# Side-chain edits in a minibinder against ribonuclease HII

The target was ribonuclease HII from *Parabacteroides distasonis*.

Target sequence: MLLPYMETGRIEAGCDEAGRGCLAGAVFAAAVILPEDFKNEDLNDSKQLSEKKRYKLRPVIEREAIAWAVGIVSPEEIDKINILKASFLAMHRAIEQLKVRPEHLLIDGNRFTPYPDIPHTTVVKGDGKYLSIAAASILAKTYRDDYMNELALEYPAYHWLDNKGYPTKVHREAIRTHGITPYHRKTFTLLPEQLTLGF

Starting binder: MSLLDLLKNYVKEYYKEMKKQNPNYEISPEDVAEKFMDEMFEKGLQYLFEEIETYKELVELVDKLLKEAEEEYKKQ

Predicted starting complex, target first:
Amino acid sequence: MLLPYMETGRIEAGCDEAGRGCLAGAVFAAAVILPEDFKNEDLNDSKQLSEKKRYKLRPVIEREAIAWAVGIVSPEEIDKINILKASFLAMHRAIEQLKVRPEHLLIDGNRFTPYPDIPHTTVVKGDGKYLSIAAASILAKTYRDDYMNELALEYPAYHWLDNKGYPTKVHREAIRTHGITPYHRKTFTLLPEQLTLGF
Amino acid sequence: MSLLDLLKNYVKEYYKEMKKQNPNYEISPEDVAEKFMDEMFEKGLQYLFEEIETYKELVELVDKLLKEAEEEYKKQ
């Protein structure tokens, strides 16, 4: 059973990101504020958190959340600042867009660049502990999957419909055959032979 | 250590941790696969993914490993 809040009587937003380990595409993050009395058996019972269930839950979260937003950091921005800072920036962009200002942030993971004037708590594996982080995880993943699916229409050779930009063998073979795209993260090591001398 | 060994250990530890928090919590294979890939990237171990042909195959492998972890957990 996931917890509805860390502390009652304050406005809490849960935050999570998707796509940090990918070779291609933007990093997405979401921030979600849920009512303290929010109840949803599918979200509490993760037995049904397949891709189909995440998309089923997305409209429920969007309808029942007090506030939610998605933040995005492009491949070009990732190349300029690095992926760790990009993940935090994506979360900051989601938080900034919330129509209700949170009083506390619950951040999935063990690191976070503080958001100005709002205290936070990092929660390792927080999407398995707090409802608001689990909801944020669903929004980040489903919106990023939509984004990668649209890119796959323009660039079908890279198999992004399946791999979502992750470094599978098929993805890297496509890079060897067709080169990189504007959506590849150029500062990442894209091919294993690039790592041979470095490891 | 092979990718499979790393994945088995990751799934086993992930299963135990999530079940401590909620014994009825059921774990998404897709979620675990993506978290594993993100963690291996953070550790500089993404080169090991040469052993995985497609994302779908990784998810199916994680699902199998989750079922094995459940069986092991129940025998303790």
């Amino acid at each position: 059973m996931l917890l509805p809040y860390m502390e009652t009587g304050r406005i809490e937003a849960g935050c999570d990101e998707a796509g940090r380990g990918c070779l291609a595409g933007a990093v997405f993050a979401a921030a979600v504020i849920l009512p303290e009395d929010f109840k949803n058996e599918d979200l509490n019972d993760s037995k049904q958190l397949s891709e189909k269930k995440r998309y089923k839950l997305r409209p429920v979260i969007e309808r029942e959340a007090i506030a939610w937003a998605v933040g995005i950091v492009s491949p070009e921005e990732i190349d300029k600042i690095n992926i760790l800072k990009a993940s935090f920036l994506a979360m900051h962009r989601a938080i900034e867009q919330l129509k209700v200002r949170p009083e506390h942030l619950l951040i999935d993971g063990n690191r976070f660049t503080p958001y100005p004037d709002i205290p936070h708590t990092t929660v390792v594996k927080g999407d398995g502990k707090y409802l608001s982080i689990a909801a944020a995880s669903i929004l980040a993943k489903t919106y990023r999957d939509d984004y990668m699916n649209e890119l796959a229409l323009e660039y079908p050779a890279y198999h992004w419909l399946d791999n979502k930009g992750y470094p599978t063998k098929v993805h890297r073979e496509a890079i060897r055959t067709h080169g990189i795209t504007p959506y590849h993260r150029k500062t990442f090591t894209l091919l294993p032979e690039q790592l041979t001398l470095g490891f | 250590m092979s990718l499979l060994d790393l994945l088995k250990n990751y799934v086993k530890e992930y299963y135990k941790e999530m079940k401590k928090q909620n014994p009825n919590y059921e774990i998404s294979p897709e979620d675990v696969a993506e978290k594993f890939m993100d963690e291996m990237f953070e550790k500089g171990l993404q080169y090991l993914f040469e052993e995985i042909e497609t994302y779908k195959e990784l998810v199916e492998l994680v699902d199998k490993l989750l079922k094995e972890a459940e069986e092991e957990y129940k025998k303790q």

None of these binders was made or assayed; all structures and outcomes are computed predictions.

## E to Y at position 30, E to S at position 53

In the starting binder, the first reference, E30 grazed target L49, S50, E51 and R54, while E53 formed a salt bridge with target K169 and a backbone hydrogen bond with V170. Predicted affinity fell. The mutant could not be placed reliably, leaving the cause unresolved.

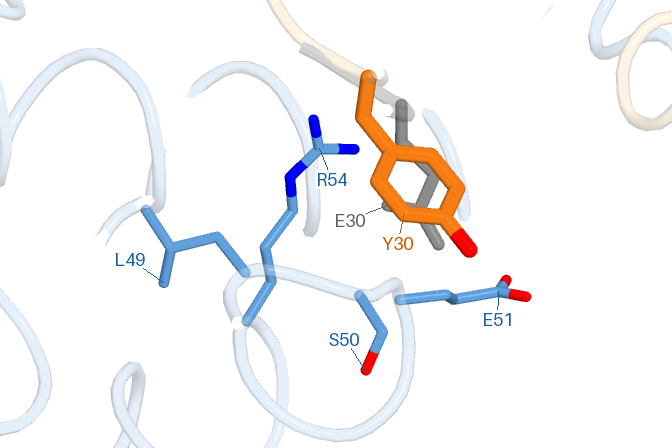
E to Y at position 30 near target L49, S50, E51 and R54, with the old side chain gray, the new orange and the target blue. Here and below, any dashes link polar atoms that lie close in one sampled model; only those that persist from model to model count as bonds in the text.

## D to N at position 38

Binder D38 hydrogen-bonded to target Y166 and the G21 backbone, close to the acidic E17. The modelled interaction got weaker, and no dependable pose emerged. Asparagine keeps the shape but removes the charge, suggesting that the carboxylate was useful despite its acidic neighbour.

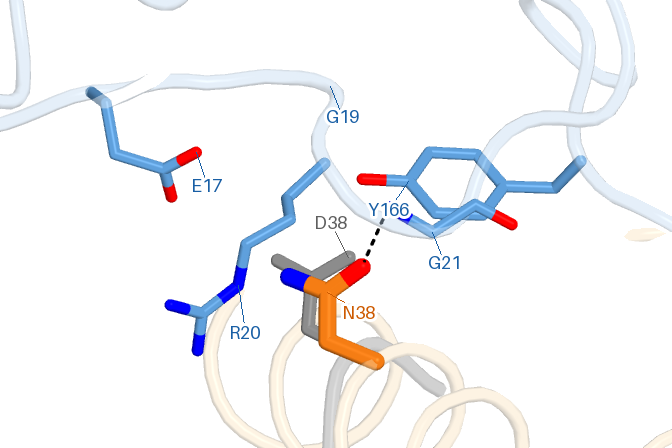
D to N at position 38, with target E17, R20, G21 and Y166.

## I to V at position 52, Y to L at position 55

Binder I52 shared a backbone hydrogen bond with target K169; Y55, in helix 4, lay against target D162 and N163. Predicted binding was improved, and this mutant became the reference. Both smaller residues kept those contacts, which therefore did not explain the gain.

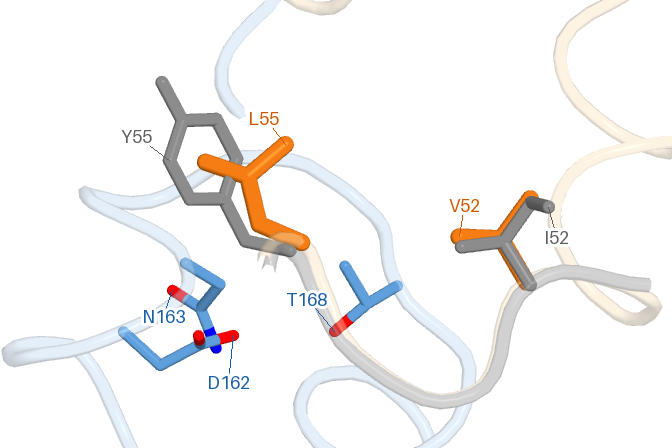
Y to L at position 55 and I to V at position 52, with target D162, N163 and T168.

## E to D at position 26, T to Y at position 54

In the binder's loops, E26 touched target K47 and hydrogen-bonded to Q48, while T54 skimmed target D162, T168 and V170. Predicted affinity rose, and both edits were kept. D26 now met target S46, and Y54 rested on target D162 and V170. The ring may have added useful packing, though neither edit was tried alone.

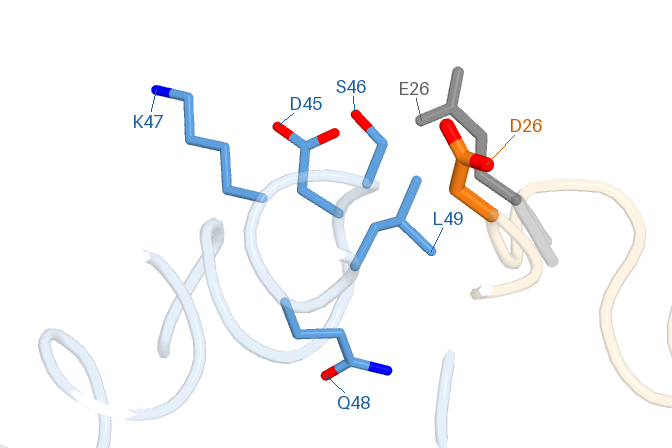
E to D at position 26, beside target S46, K47 and Q48.

## Y to R at position 25, D to L at position 38

Binder Y25 leaned on target L2 and G128, and D38 bonded to target G21 and Y166. The mutant was predicted to bind far more weakly and had no reliable placement. Leucine's side chain cannot hydrogen-bond, a plausible cost, although losing the tyrosine may also have mattered.

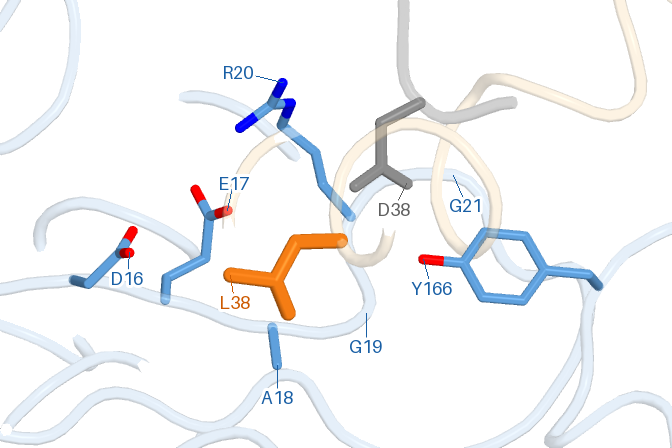
D to L at position 38, overlaid on the reference pose near target E17, R20, G21 and Y166.

## Q to D at position 46

Q46, in binder helix 3, hydrogen-bonded through its backbone to target R172. Predicted affinity was much higher, making this the new reference. D46 kept the bond and added a salt bridge to the same arginine, the likely source of the gain.

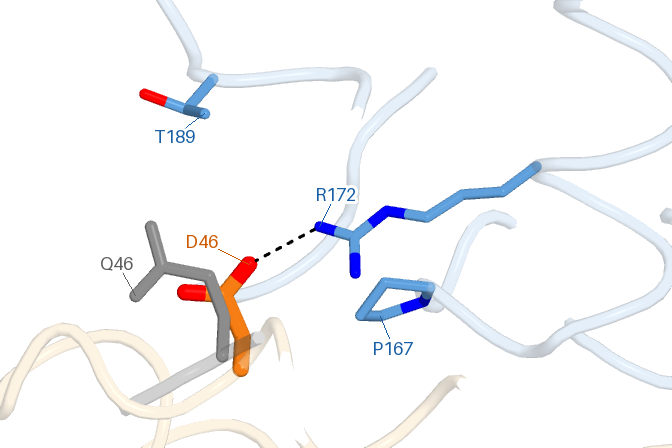
Q to D at position 46, with target P167, R172 and T189.

## E to Y at position 50, V to I at position 59

Binder E50 paired with target R176 but sat near the like-charged E173; V59 made no lasting target contact. The modelled interaction got stronger, and both edits were carried forward. Y50 hydrogen-bonded to target E173 and lay against K169, R172 and L195. Trading repulsion for a hydrogen bond probably helped, though an indirect effect of I59 remained possible.

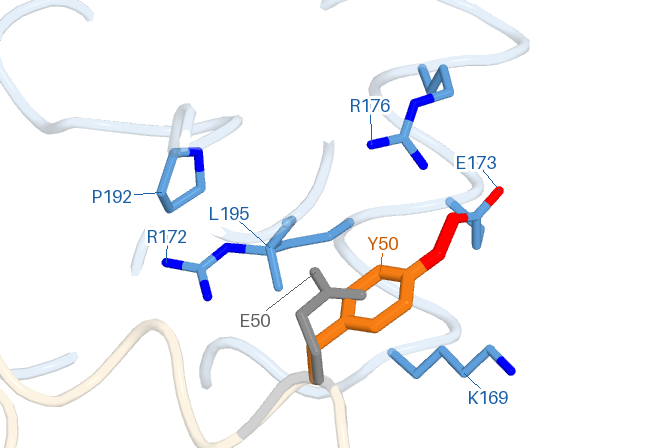
E to Y at position 50, among target K169, R172, E173 and R176.

## Y to S at position 54, L to K at position 55

Binder Y54 covered target D162 and V170, and L55 touched target D162 and N163. Predicted binding was reduced. S54 scarcely reached the target, while K55 brought positive charge near target K141; either could have been responsible.

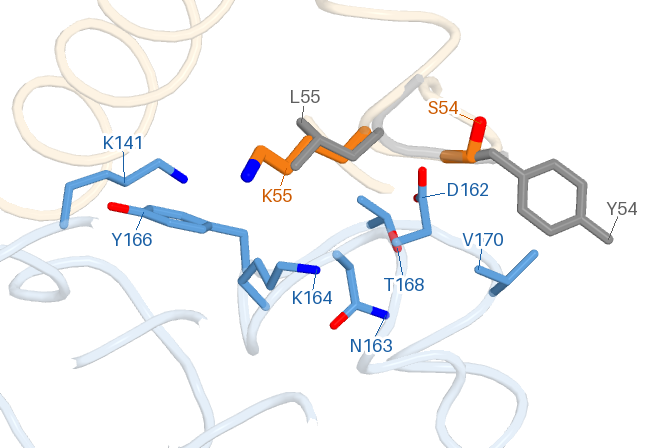
L to K at position 55 and Y to S at position 54, with target K141, D162, N163 and V170.

## N to S at position 24, F to V at position 49

Binder N24 brushed target M1 and D45, and F49 rested on target P167. Predicted affinity fell sharply. S24 bonded to the M1 backbone, and V49 still touched P167. Valine may cover proline less well than an aromatic ring, but contacts also shifted elsewhere.

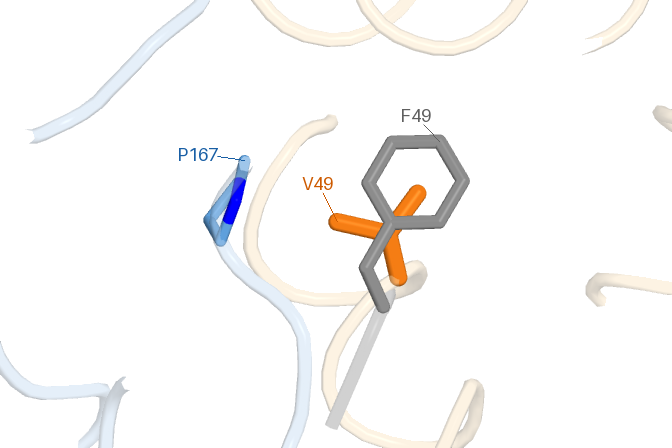
F to V at position 49, beside target P167.

## P to W at position 23, E to Y at position 53

Binder P23 had no steady target partner, whereas E53 paired with target K169. The mutant was predicted to bind more weakly. W23 reached target G128, and Y53 lay against target K169 and V170, but this packing perhaps failed to repay the lost salt bridge.

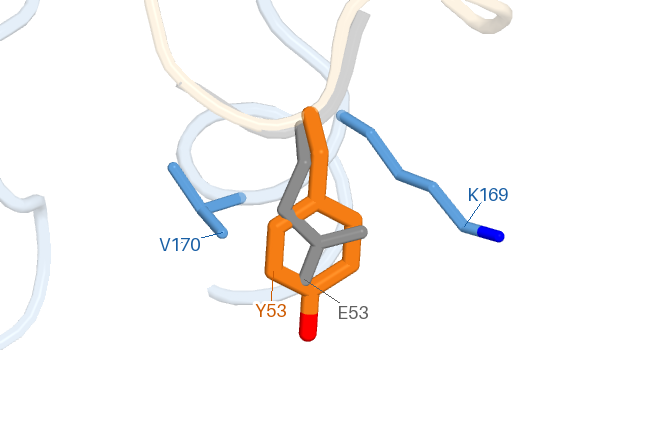
E to Y at position 53, with target K169 and V170.

## N to I at position 22, F to E at position 41

Binder N22 touched target M1, and F41, in helix 2, nestled against target G21, I83 and F188. The modelled interaction got much weaker, with no trustworthy pose. Placing a charge against that nonpolar patch was the likelier cause.

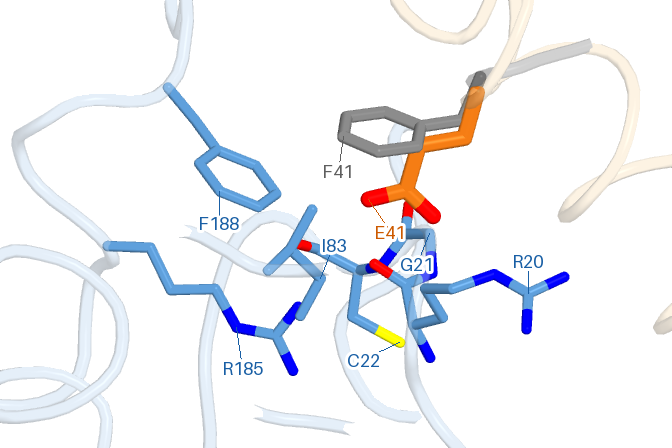
F to E at position 41, overlaid on the reference pose near target G21, I83 and F188.

## L to E at position 55

Binder L55 sat against target D162 and N163, its backbone bonded to D162. Predicted affinity was far lower. E55 made only glancing contact, and binder Y50 lost its bond to target E173. Repulsion from D162 may have loosened the whole region.

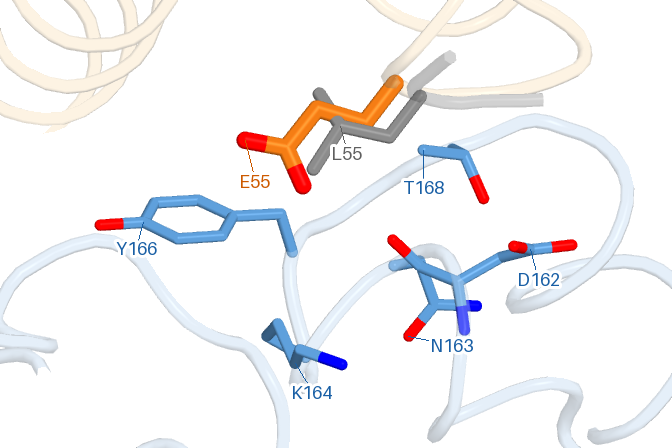
L to E at position 55, with target D162, N163 and Y166.

## D to E at position 38, F to S at position 41

Binder D38 bonded to target G21 and Y166, while F41 covered the nonpolar patch. Predicted binding was reduced. E38 kept those bonds and gained a salt bridge with target R20, but S41 no longer reached target I83 or F188, a loss that may have dominated.

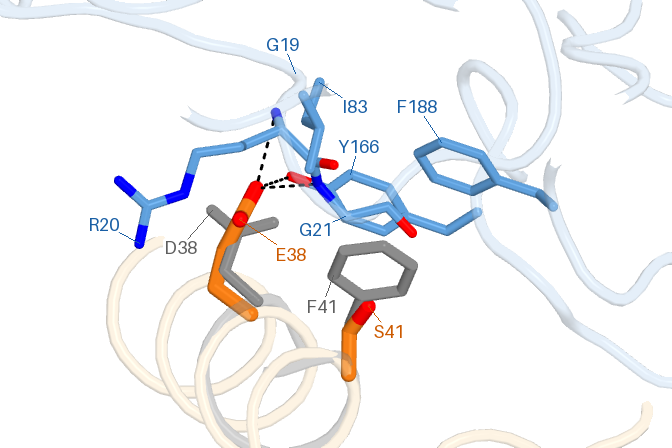
D to E at position 38 and F to S at position 41, with target R20, I83, Y166 and F188.

## V to M at position 52, L to V at position 55

Binder V52 bonded to the backbone of target K169, and L55 touched target D162 and N163. Predicted affinity fell steeply. Backbone bonds survived, but V55 stopped packing against D162, and binder Y47 lost target P192 and Q194. Valine may have been too short, or methionine too bulky.

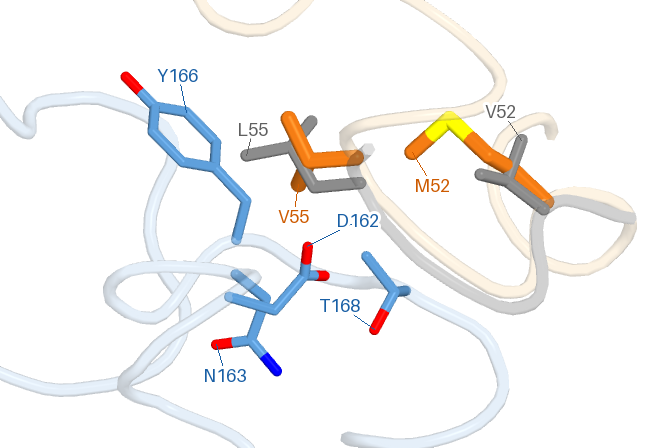
L to V at position 55 and V to M at position 52, with target D162 and N163.

## E to N at position 34, E to I at position 53

Binder E34 and E53 formed salt bridges with target K141 and K169, respectively. The modelled interaction got weaker. N34 still touched target Y166 and I53 kept its backbone bond to target V170, pointing to the lost charge pairs as the probable cost.

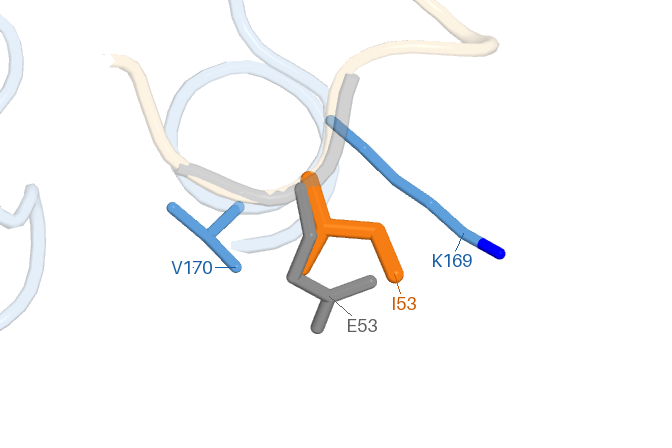
E to I at position 53, beside target K169 and V170.

## D to E at position 31

D31, in binder helix 2, paired with target R54 near target D127. Predicted affinity was lower. E31 lost the salt bridge yet stayed close to D127, suggesting that the longer side chain misplaced the charge.

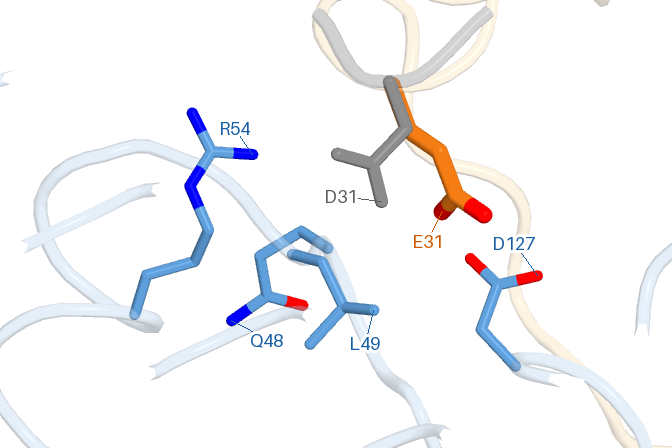
D to E at position 31, with target R54 and D127.

## E to F at position 34, F to S at position 41

Binder E34 paired with target K141, and F41 contacted target G21, I83 and F188. Predicted binding was greatly reduced. F34 lay against target K141 and Y166, while S41 retained only G21. The losses of a salt bridge and of nonpolar packing probably compounded.

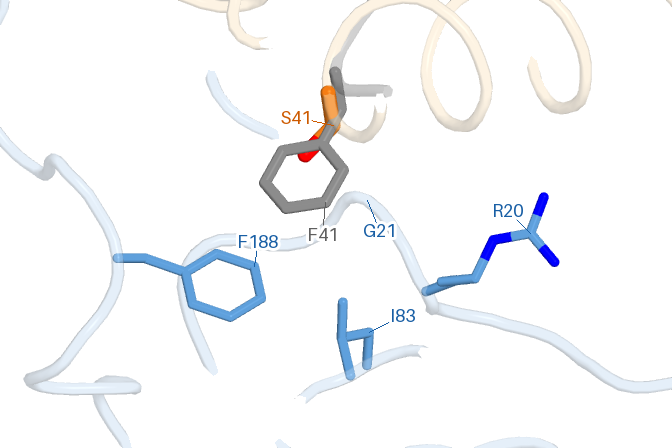
F to S at position 41, with target G21, I83 and F188.

## E to K at position 34, Y to E at position 50

Binder E34 engaged target K141, and Y50 hydrogen-bonded to target E173. This mutant was predicted to bind much more weakly. K34 found target D145 and E50 regained target R176, but these salt bridges apparently could not offset the lost contacts and renewed repulsion from E173.

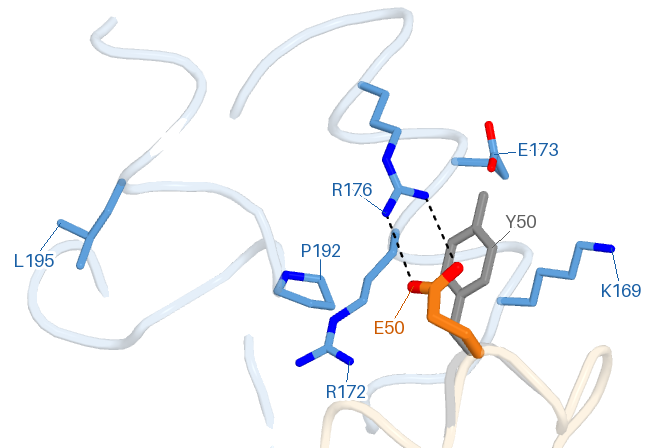
Y to E at position 50, among target R172, E173 and R176.

## The final design and the target's preferences

The best design combined I to V at position 52, Y to L at position 55, E to D at position 26, T to Y at position 54, Q to D at position 46, E to Y at position 50 and V to I at position 59. Its interface was confidently modelled, and its predicted affinity was far higher than at the start.

Final binder: MSLLDLLKNYVKEYYKEMKKQNPNYDISPEDVAEKFMDEMFEKGLDYLFYEVEYLKELIELVDKLLKEAEEEYKKQ

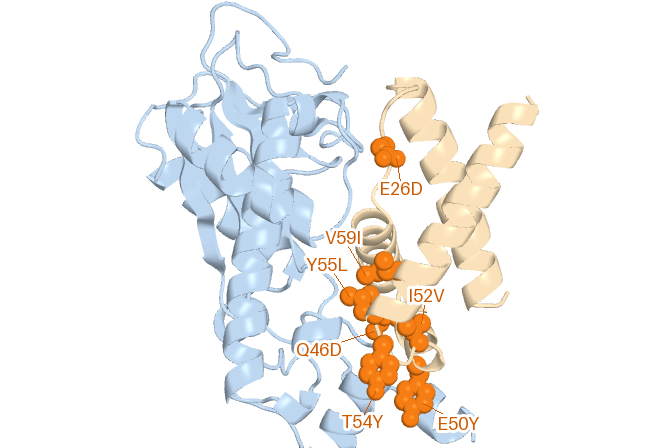
The final complex, with the target pale blue, the binder pale orange and the changed side chains as orange spheres.

The predictions favored well-placed acids on the binder: D46 against target R172, D31 against target R54, and D38 bonding to target G21 and Y166, each supported by a single edit. Paired edits suggested keeping binder E34 and E53 opposite target K141 and K169. They also favored aromatic binder residues, with F41 on target I83 and F188, F49 on P167, Y50 beside E173 and Y54 on D162 and V170, together with leucine at binder position 55.

The predictions disfavored charge at position 55, most clearly an acid, as well as a neutral residue at 38, a longer acid at 31 and, less directly, small or charged side chains at 41.